The target is NusB, the N-utilization substance protein B, from an unclassified Candidatus Pelagibacter; the sequence shown may be only one domain of it. Proteins of this family take part in bacterial transcription antitermination. The structures and outcomes described here are all computed; nothing was measured in the laboratory.

Target sequence: MYEQIRLIIVQKIYEKITSSNKDIKFKKHPYIRYIKKIFYAYFEREIDLEKILKKHLDNTKINFNNIDLLLKIILKASIYELCYVKKTPSKVVIDEYLNVTARFYDTNQKKLVNAILDSVYKSQ

The site is built mostly from helices, with loops at its edges. Leu7, Gln11, Lys12, Tyr14, Glu15, Ile17 and Thr18 contribute one helical face; Asn65, Asn66, Leu69, Leu70 and Lys72 contribute another, and Ala102, Arg103 and Phe104 a third. Ser19, Ser20, Lys25, Lys27, Ile67, Asp68, Tyr105 and Asp106 lie in loops. The surface is therefore mixed: greasy and aromatic patches sit among lysines and a few acids.

The binder is a nanobody, a single antibody domain with three variable loops, CDR1 to CDR3. Its residues are numbered straight along the chain, not by an antibody scheme.

Starting nanobody: QVQLVESGGGLVQPGGSLRLSCAASGFRPHGLTLSWVRQAPGEGFEWVSSIFIGGAKLDGDSAKGRFTTSRDDAKNTLYLQMSNLQPEDTGVYYCATGTFGLIPDGFDSWGQGTQVTVSS

Co-folded model of the target and the binder:
Amino acid sequence: MYEQIRLIIVQKIYEKITSSNKDIKFKKHPYIRYIKKIFYAYFEREIDLEKILKKHLDNTKINFNNIDLLLKIILKASIYELCYVKKTPSKVVIDEYLNVTARFYDTNQKKLVNAILDSVYKSQ
Amino acid sequence: QVQLVESGGGLVQPGGSLRLSCAASGFRPHGLTLSWVRQAPGEGFEWVSSIFIGGAKLDGDSAKGRFTTSRDDAKNTLYLQMSNLQPEDTGVYYCATGTFGLIPDGFDSWGQGTQVTVSS
Repeated sequence: MYEQIRLIIVQKIYEKITSSNKDIKFKKHPYIRYIKKIFYAYFEREIDLEKILKKHLDNTKINFNNIDLLLKIILKASIYELCYVKKTPSKVVIDEYLNVTARFYDTNQKKLVNAILDSVYKSQ
Repeated sequence: QVQLVESGGGLVQPGGSLRLSCAASGFRPHGLTLSWVRQAPGEGFEWVSSIFIGGAKLDGDSAKGRFTTSRDDAKNTLYLQMSNLQPEDTGVYYCATGTFGLIPDGFDSWGQGTQVTVSS
């Protein structure tokens, strides 16, 4: 039984950020190439992803600095897929990251993720 | 301000068990994400595990299969149950919380740490 790919991606990003000088290892997965692609692209483009996130947070009155680390990761990874990976339908990307969000957070955080990703989608 | 105090460390033989506690105060109603992080002598920090607002957990590779994180919301206390401890698990174990605020690496409040020593 293989874990959901977006859950794996956000978990590995979280591990990389929260551990000093650690090489991140990935388990075998049918979609390992895609998982690694998003993982490395996240760090490569993080400054740009953060600018996009902050732009869309301005419409919501929510302070970027008060957003939990994993929630920031969810938002930035999903923004990457929406803005730079056009092969997957946007509604699928949004739904998948909402499912990941619902695993760790309550309705309020899920509503925030939905609002931000909808705003990003509509700005394209 | 969130205050974090770890306890429960000590000396244990290889294969042994310990239960670490982290008492939190100043906790906001919907909670903060709480994490266990460790530092072996002369090394950087290693993330061990986190428990999130909704109660779900993320475990680092070192914790999987051996360590169990739990939280008692009534007591605002985070626990780390460690089993089958090995000398490589020796280090200072910190409870930490973080928003992506002033600290780029994700954690902005730390306890003082509790020493775990695994020695034959």

In the starting model, CDR2 covers the target's Tyr14 and Phe104, mainly through the nanobody's Phe52 and Leu58. CDR3 reaches Leu69 and Lys72 through Phe100, and Thr18 through Phe107. The framework adds Trp47, which lies against the target's Tyr14, Glu15 and Thr18, and two salt bridges, Glu46 to Lys22 and Asp61 to Lys12. This design is the first template. Each trial is compared with the template of the moment, which changes only when a variant is predicted to be better.

Trial 1 combines T33R + S50I. In the template, the nanobody's Thr33, in CDR1, hydrogen-bonds to the target's Asp68, while Ser50, in CDR2, hydrogen-bonds to Tyr14 and rests against it. The pair comes out behind in the prediction, and the template stays. The model places neither new side chain reliably, so there are no new contacts to read. A likely factor is that isoleucine's side chain cannot form the hydrogen bond serine made, though the share of each mutation is unknown.

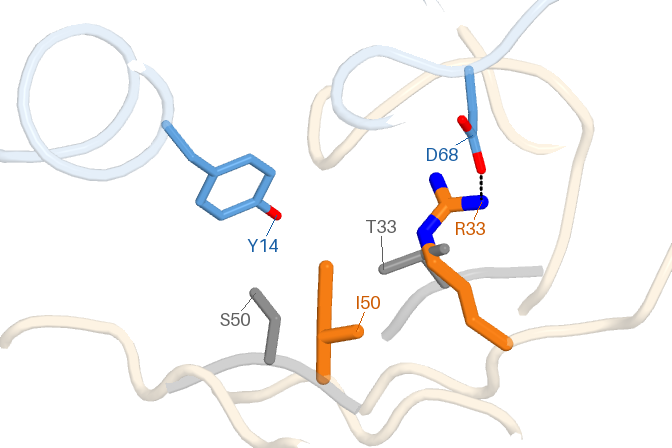
T33R + S50I near the target's Tyr14 and Asp68, with the old side chains in gray, the new ones in orange and the target's residues in blue. These views use one predicted model apiece and draw its polar contacts as dashes; the description keeps to bonds found in a majority of the models.

Trial 2 is F52I. Phe52 sits in the middle of CDR2, against the target's Tyr14, Leu70 and Phe104. The mutation is disfavored by the calculation, and Phe52 is kept. No dependable position emerges for the isoleucine. It is greasy too, but smaller and not aromatic, which probably suits a pocket lined by Tyr14 and Phe104 less well.

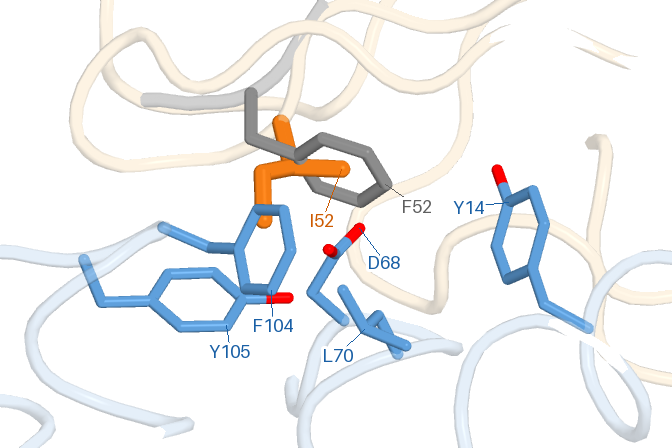
F52I laid onto the earlier design's pose, near the target's Tyr14, Asp68, Leu70, Phe104 and Tyr105.

Trial 3 is L58Y, at the far end of CDR2, where Leu58 touches the target's Gln11, Tyr14 and Phe104. In the prediction the variant falls behind the template, which is retained. Its interface is not modelled with confidence. Tyrosine is larger than leucine and carries a polar hydroxyl, so a poorer fit in this space is a reasonable inference.

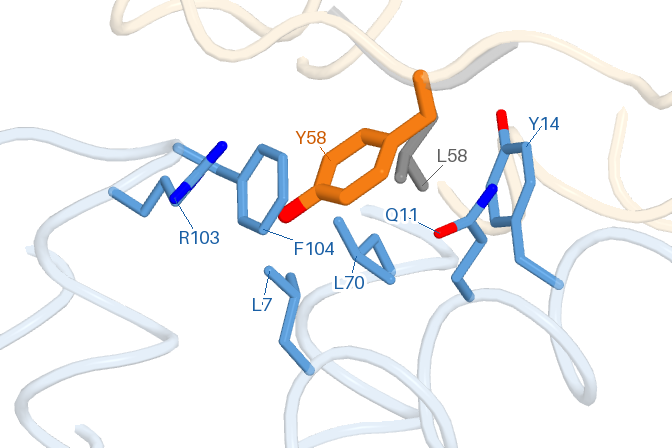
L58Y laid onto the earlier design's pose, near the target's Leu7, Gln11, Tyr14, Leu70, Arg103 and Phe104.

Trial 4 moves to CDR3 with F100D + F107S. Phe100 covers the target's Leu69 and Lys72 and also hydrogen-bonds to Lys72 through its own backbone; Phe107 lies against Thr18. The double variant comes out behind, so both phenylalanines remain. Where the new residues would settle is uncertain. Together the mutations give up two large greasy side chains, a plausible cost that cannot be divided between them.

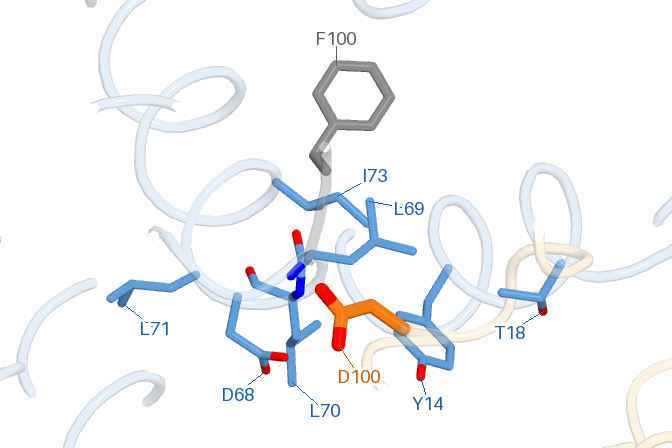
F100D laid onto the earlier design's pose, near the target's Tyr14, Thr18, Asp68, Leu69, Leu70, Leu71 and Ile73.

Trial 5 is F52L + D59E. Phe52 has the contacts described in trial 2, and its neighbor Asp59 hydrogen-bonds to the target's Gln11 through its backbone. The calculation disfavors the pair, and the template is unchanged. Again the new contacts cannot be read. Leucine, like isoleucine, lacks an aromatic ring, which may matter here; glutamate keeps the charge of aspartate, but its effect is not isolated.

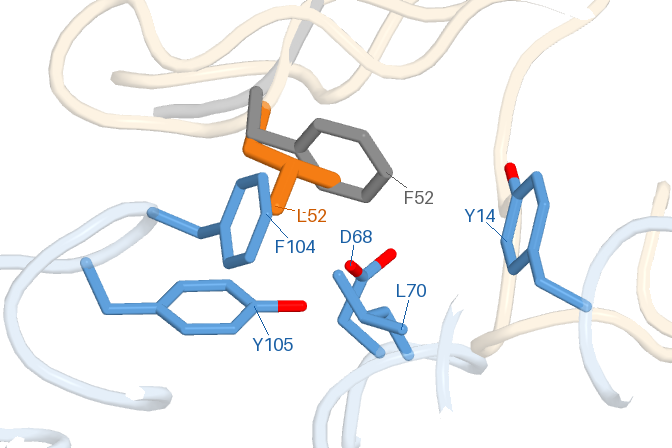
F52L laid onto the earlier design's pose, near the target's Tyr14, Asp68, Leu70, Phe104 and Tyr105.

Trial 6 is F52M + L58N, which alters both greasy CDR2 residues at once: Phe52 against the target's Tyr14, Leu70 and Phe104, and Leu58 against Gln11, Tyr14 and Phe104. The result is a predicted loss, and neither mutation is carried forward. The computed complex is too uncertain to show replacement contacts. Methionine is flexible and not aromatic, and asparagine is polar; either could weaken a greasy patch, but the trial does not say which does.

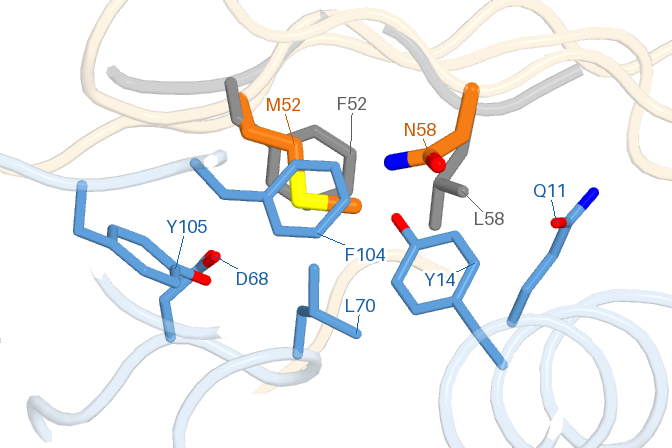
F52M + L58N laid onto the earlier design's pose, near the target's Gln11, Tyr14, Asp68, Leu70, Phe104 and Tyr105.

Trial 7 is G106P, late in CDR3. Gly106 has no side chain and only grazes the target's Leu69. The variant comes out far ahead in the prediction and becomes the template, so Pro106 is carried forward. The proline now lies against Thr18. Elsewhere, the nanobody's Thr99 gains a hydrogen bond to Asp68 and a backbone-to-backbone one with Leu69, while Ser50 no longer rests against Tyr14, though its hydrogen bond there remains. Proline's nonpolar ring offers surface that glycine lacks, which probably accounts for part of the gain.

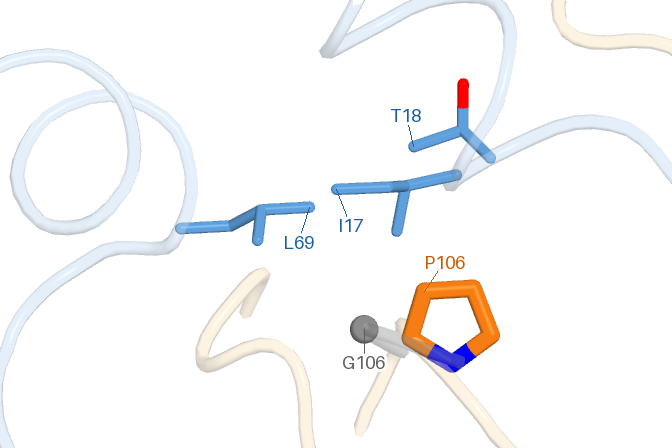
G106P near the target's Ile17, Thr18 and Leu69.

Trial 8 is L58G + F107W. Leu58 still touches the target's Gln11, Tyr14 and Phe104, and Phe107 still lies against Thr18. The pair falls far behind the new template, which stands. No trustworthy arrangement is predicted for either residue. Glycine removes the whole greasy side chain at 58, a likely loss, but the larger tryptophan at 107 may share the blame.

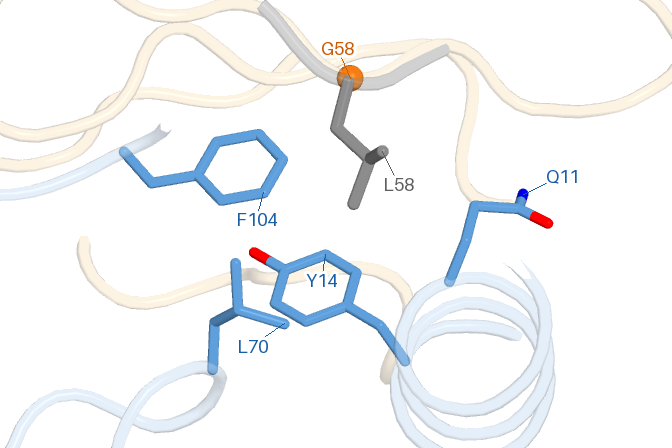
L58G laid onto the earlier design's pose, near the target's Gln11, Tyr14, Leu70 and Phe104.

Trial 9 is S50R + F100P. Ser50 hydrogen-bonds to the target's Tyr14. Phe100 now lies against Asn66, Ile67 and Asp68, and keeps its backbone hydrogen bond to Lys72. The calculation strongly disfavors the combination, and both original residues stay. The variant's contacts are left unresolved. Arginine is much larger than serine and charged, so crowding at position 50 is one possible reason; the proline's part cannot be separated.

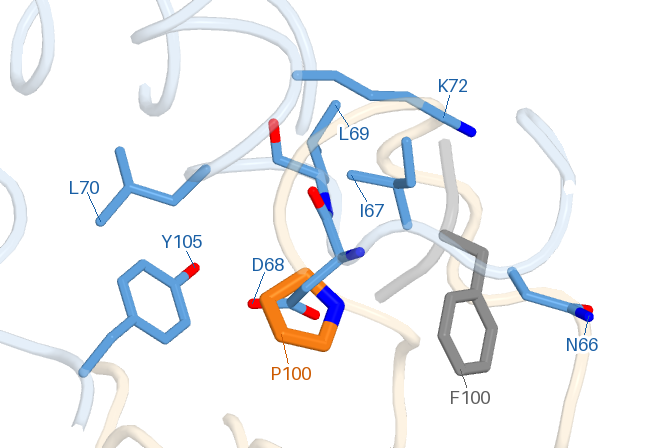
F100P laid onto the earlier design's pose, near the target's Asn66, Ile67, Asp68, Leu69, Leu70, Lys72 and Tyr105.

Trial 10 is S35F + A56I. Ser35, in CDR1, makes only marginal contact with the target's Tyr14; Ala56, in CDR2, rests against Phe104. In the prediction this variant is far worse than the template, which is kept. Neither new side chain has a reliable place in the model. Both are much bulkier than the ones they replace, so a lack of room is a fair inference, without showing which one matters more.

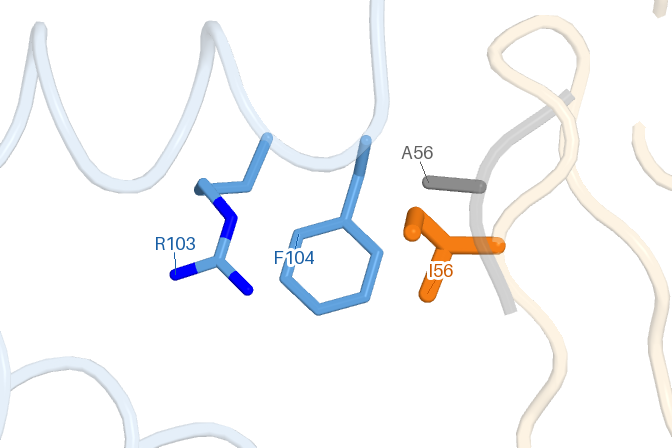
A56I near the target's Arg103 and Phe104.

Trial 11 is G98E, at the start of CDR3. Gly98 has no lasting contact with the target. Even so, the mutation comes out far behind, and the glycine remains. The glutamate's position is not predicted with confidence, and the old contacts do not explain the size of the loss. Possibly the loop has no room for a large, charged side chain where there was none.

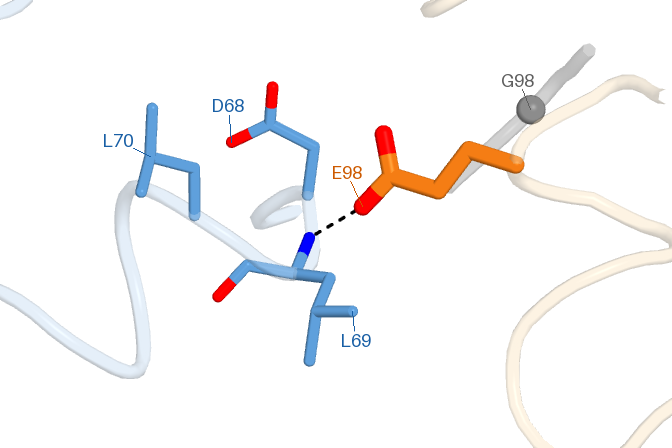
G98E near the target's Asp68, Leu69 and Leu70.

Trial 12 is K57T, in CDR2. Lys57 makes no more than a passing contact with the target's Phe104. The variant is favored by the calculation, and Thr57 joins Pro106 in the template. The threonine touches Phe104 just as lightly, so its own contact does not explain the gain. Around it, the nanobody's Ser50 again rests against Tyr14, Phe52 adds Tyr105 and Leu58 adds Leu70, while Phe100 loses Asp68. These changes accompany the improvement; they do not prove its cause.

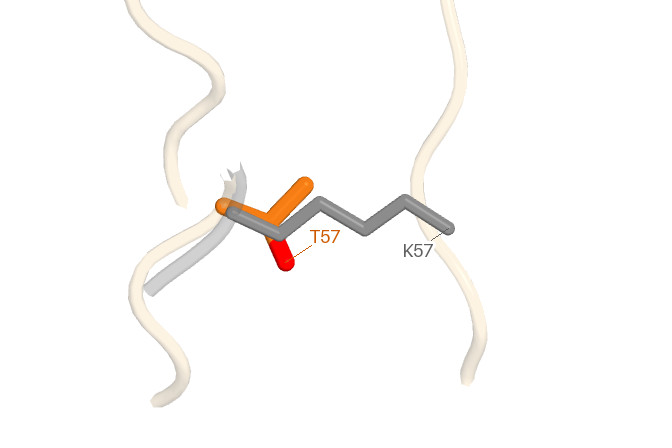
K57T in CDR2, with no target residue close enough to be drawn.

Trial 13 is S50G. Ser50 both hydrogen-bonds to the target's Tyr14 and lies against it. Its replacement drops far behind in the prediction, so Ser50 stays. The glycine keeps no lasting contact with the target, and nearby Phe52 loses Tyr105 while Leu58 loses Tyr14. Here the mutation stands alone, and the simplest inference is that glycine has no side chain with which to make the bond to Tyr14.

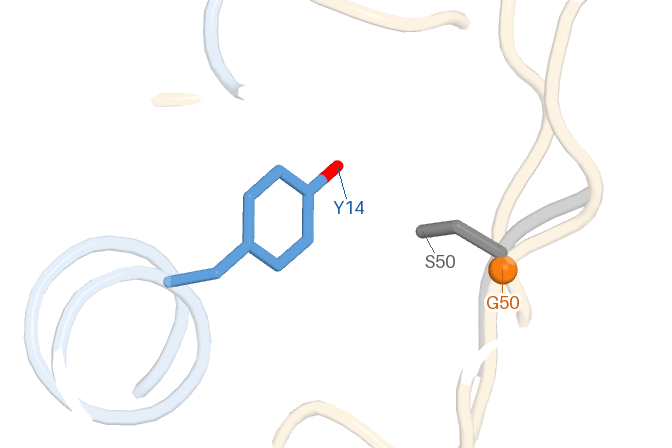
S50G near the target's Tyr14.

Trial 14 is F52Y. Phe52 now touches four target residues: Tyr14, Leu70, Phe104 and Tyr105. The variant is disfavored by a wide margin, and the phenylalanine is kept. Tyr52 still meets Leu70, Phe104 and Tyr105 but loses Tyr14. Thr33 also loses its hydrogen bond to Asp68, Ser50 its packing on Tyr14, and Ile53 its contact with Tyr105. Tyrosine keeps the aromatic ring, so the added polar hydroxyl is the likely problem.

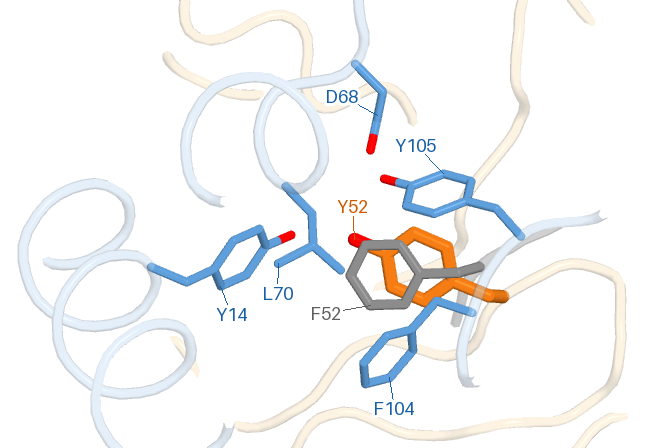
F52Y near the target's Tyr14, Asp68, Leu70, Phe104 and Tyr105.

Trial 15 is G54T + F100R. Gly54, in CDR2, shares a backbone-to-backbone hydrogen bond with the target's Phe104. Phe100, in CDR3, now has only light contact with Ile67, Leu69 and Lys72. The pair comes out ahead, and both mutations enter the template. Thr54's side chain hydrogen-bonds to the backbone of Arg103 and lies against Arg103, Phe104 and Tyr105. Arg100 merely grazes Lys72, whose like charge gives no obvious benefit. The new contacts at 54 plausibly help, but the two mutations were not tested apart.

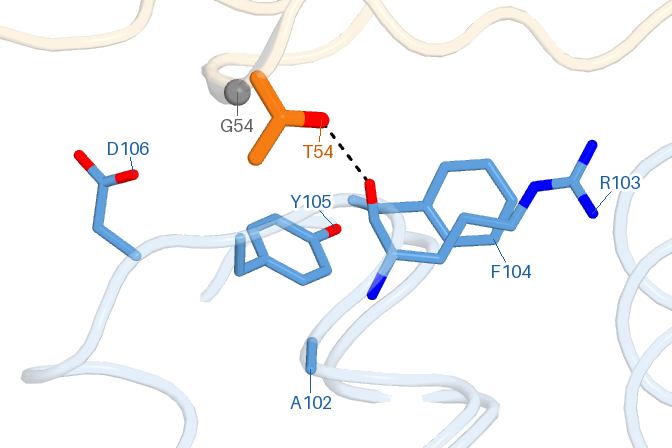
G54T near the target's Ala102, Arg103, Phe104, Tyr105 and Asp106.

Trial 16 is G101S, in CDR3. Gly101 only brushes the target's Ile17 and Leu69. The prediction is essentially level with the template, which is kept. Ser101 has a similarly slight contact, now with Lys72, and the nanobody's Thr99 no longer rests against Asp68. Serine is small, and one weak contact for another fits the lack of change.

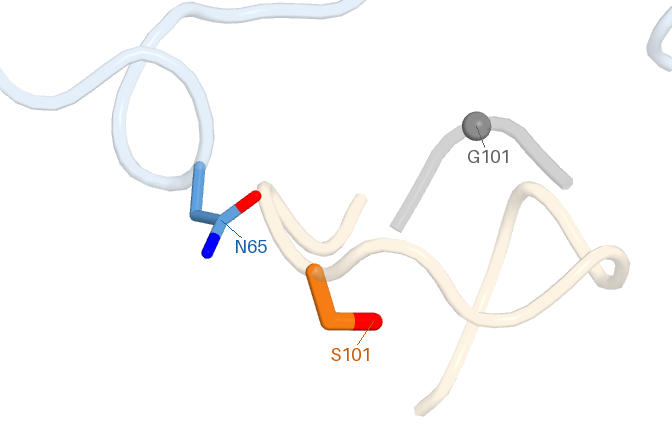
G101S near the target's Asn65, with the old binder laid onto the new pose.

Trial 17 is F107Y. Phe107 lies against the target's Thr18 near the end of CDR3. The calculation finds no real difference, and Phe107 stays. Tyr107 covers Thr18 as before; Thr99 gains a backbone-to-backbone hydrogen bond with Leu69 but loses its packing on Asp68. The two aromatic side chains are close in size, which may be why they score alike here.

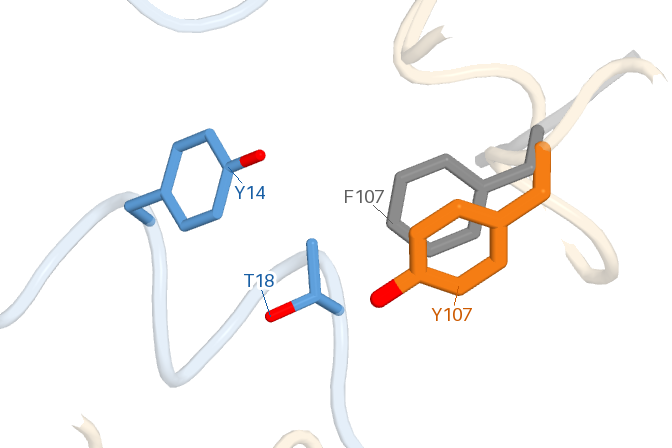
F107Y near the target's Tyr14 and Thr18.

Trial 18 is I103P. Ile103, in CDR3, rests against the target's Ile17. The variant is predicted to be on a par with the template, so the isoleucine is retained. Pro103 has no lasting contact with the target, and Thr99 again loses Asp68. The contacts alone would suggest a loss, and they do not explain why none appears.

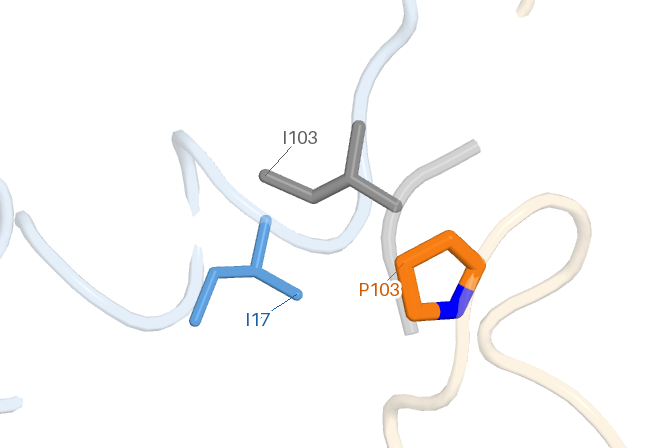
I103P near the target's Ile17.

The overall best is the template from trial 15, which carries G54T + K57T + F100R + G106P and is predicted to be far better than the starting nanobody.

Final nanobody: QVQLVESGGGLVQPGGSLRLSCAASGFRPHGLTLSWVRQAPGEGFEWVSSIFITGATLDGDSAKGRFTTSRDDAKNTLYLQMSNLQPEDTGVYYCATGTRGLIPDPFDSWGQGTQVTVSS

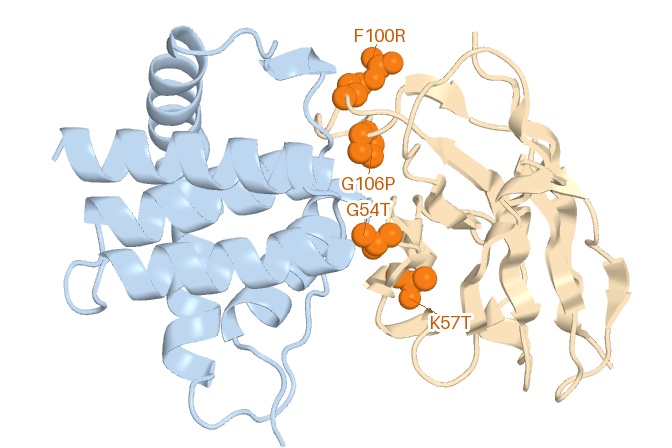
The whole final complex, with the target in pale blue, the binder in pale orange and the side chains that differ from the start as orange spheres.

What the predictions favor for this target is a CDR2 that fits closely over Tyr14, Leu70 and Phe104. Position 52 carries much of that interface and calls for phenylalanine: isoleucine and tyrosine each fail alone, and leucine and methionine fail in pairs. The need seems to be for a side chain that is both aromatic and free of a polar hydroxyl. Position 58 favors leucine; tyrosine fails alone, while asparagine and glycine fail only in company. Position 50 wants a small side chain that can hydrogen-bond to the target's Tyr14. Serine does this, glycine cannot, and isoleucine and arginine appear only in losing pairs.

At the edge of CDR2, threonine at 54 can reach Arg103, Phe104 and Tyr105, though its benefit was seen only together with F100R. Threonine at 57 is favored over lysine for reasons the contacts leave open. Small residues at 35 and 56 look prudent, since enlarging both together is costly.

In CDR3, proline at 106 is the clearest single gain, adding contact with Thr18. An aromatic residue at 107 suits the same spot, with phenylalanine and tyrosine about equal; serine and tryptophan were tried only in losing pairs. Glycine at 98 should not give way to glutamate. Position 100 is less clear: aspartate and proline sit in losing pairs and arginine in a winning one, so phenylalanine is not essential there. Positions 101 and 103 tolerate the changes tried. The main things to avoid are polar groups or lost bulk at the greasy center of CDR2, and large side chains where the model has only small ones.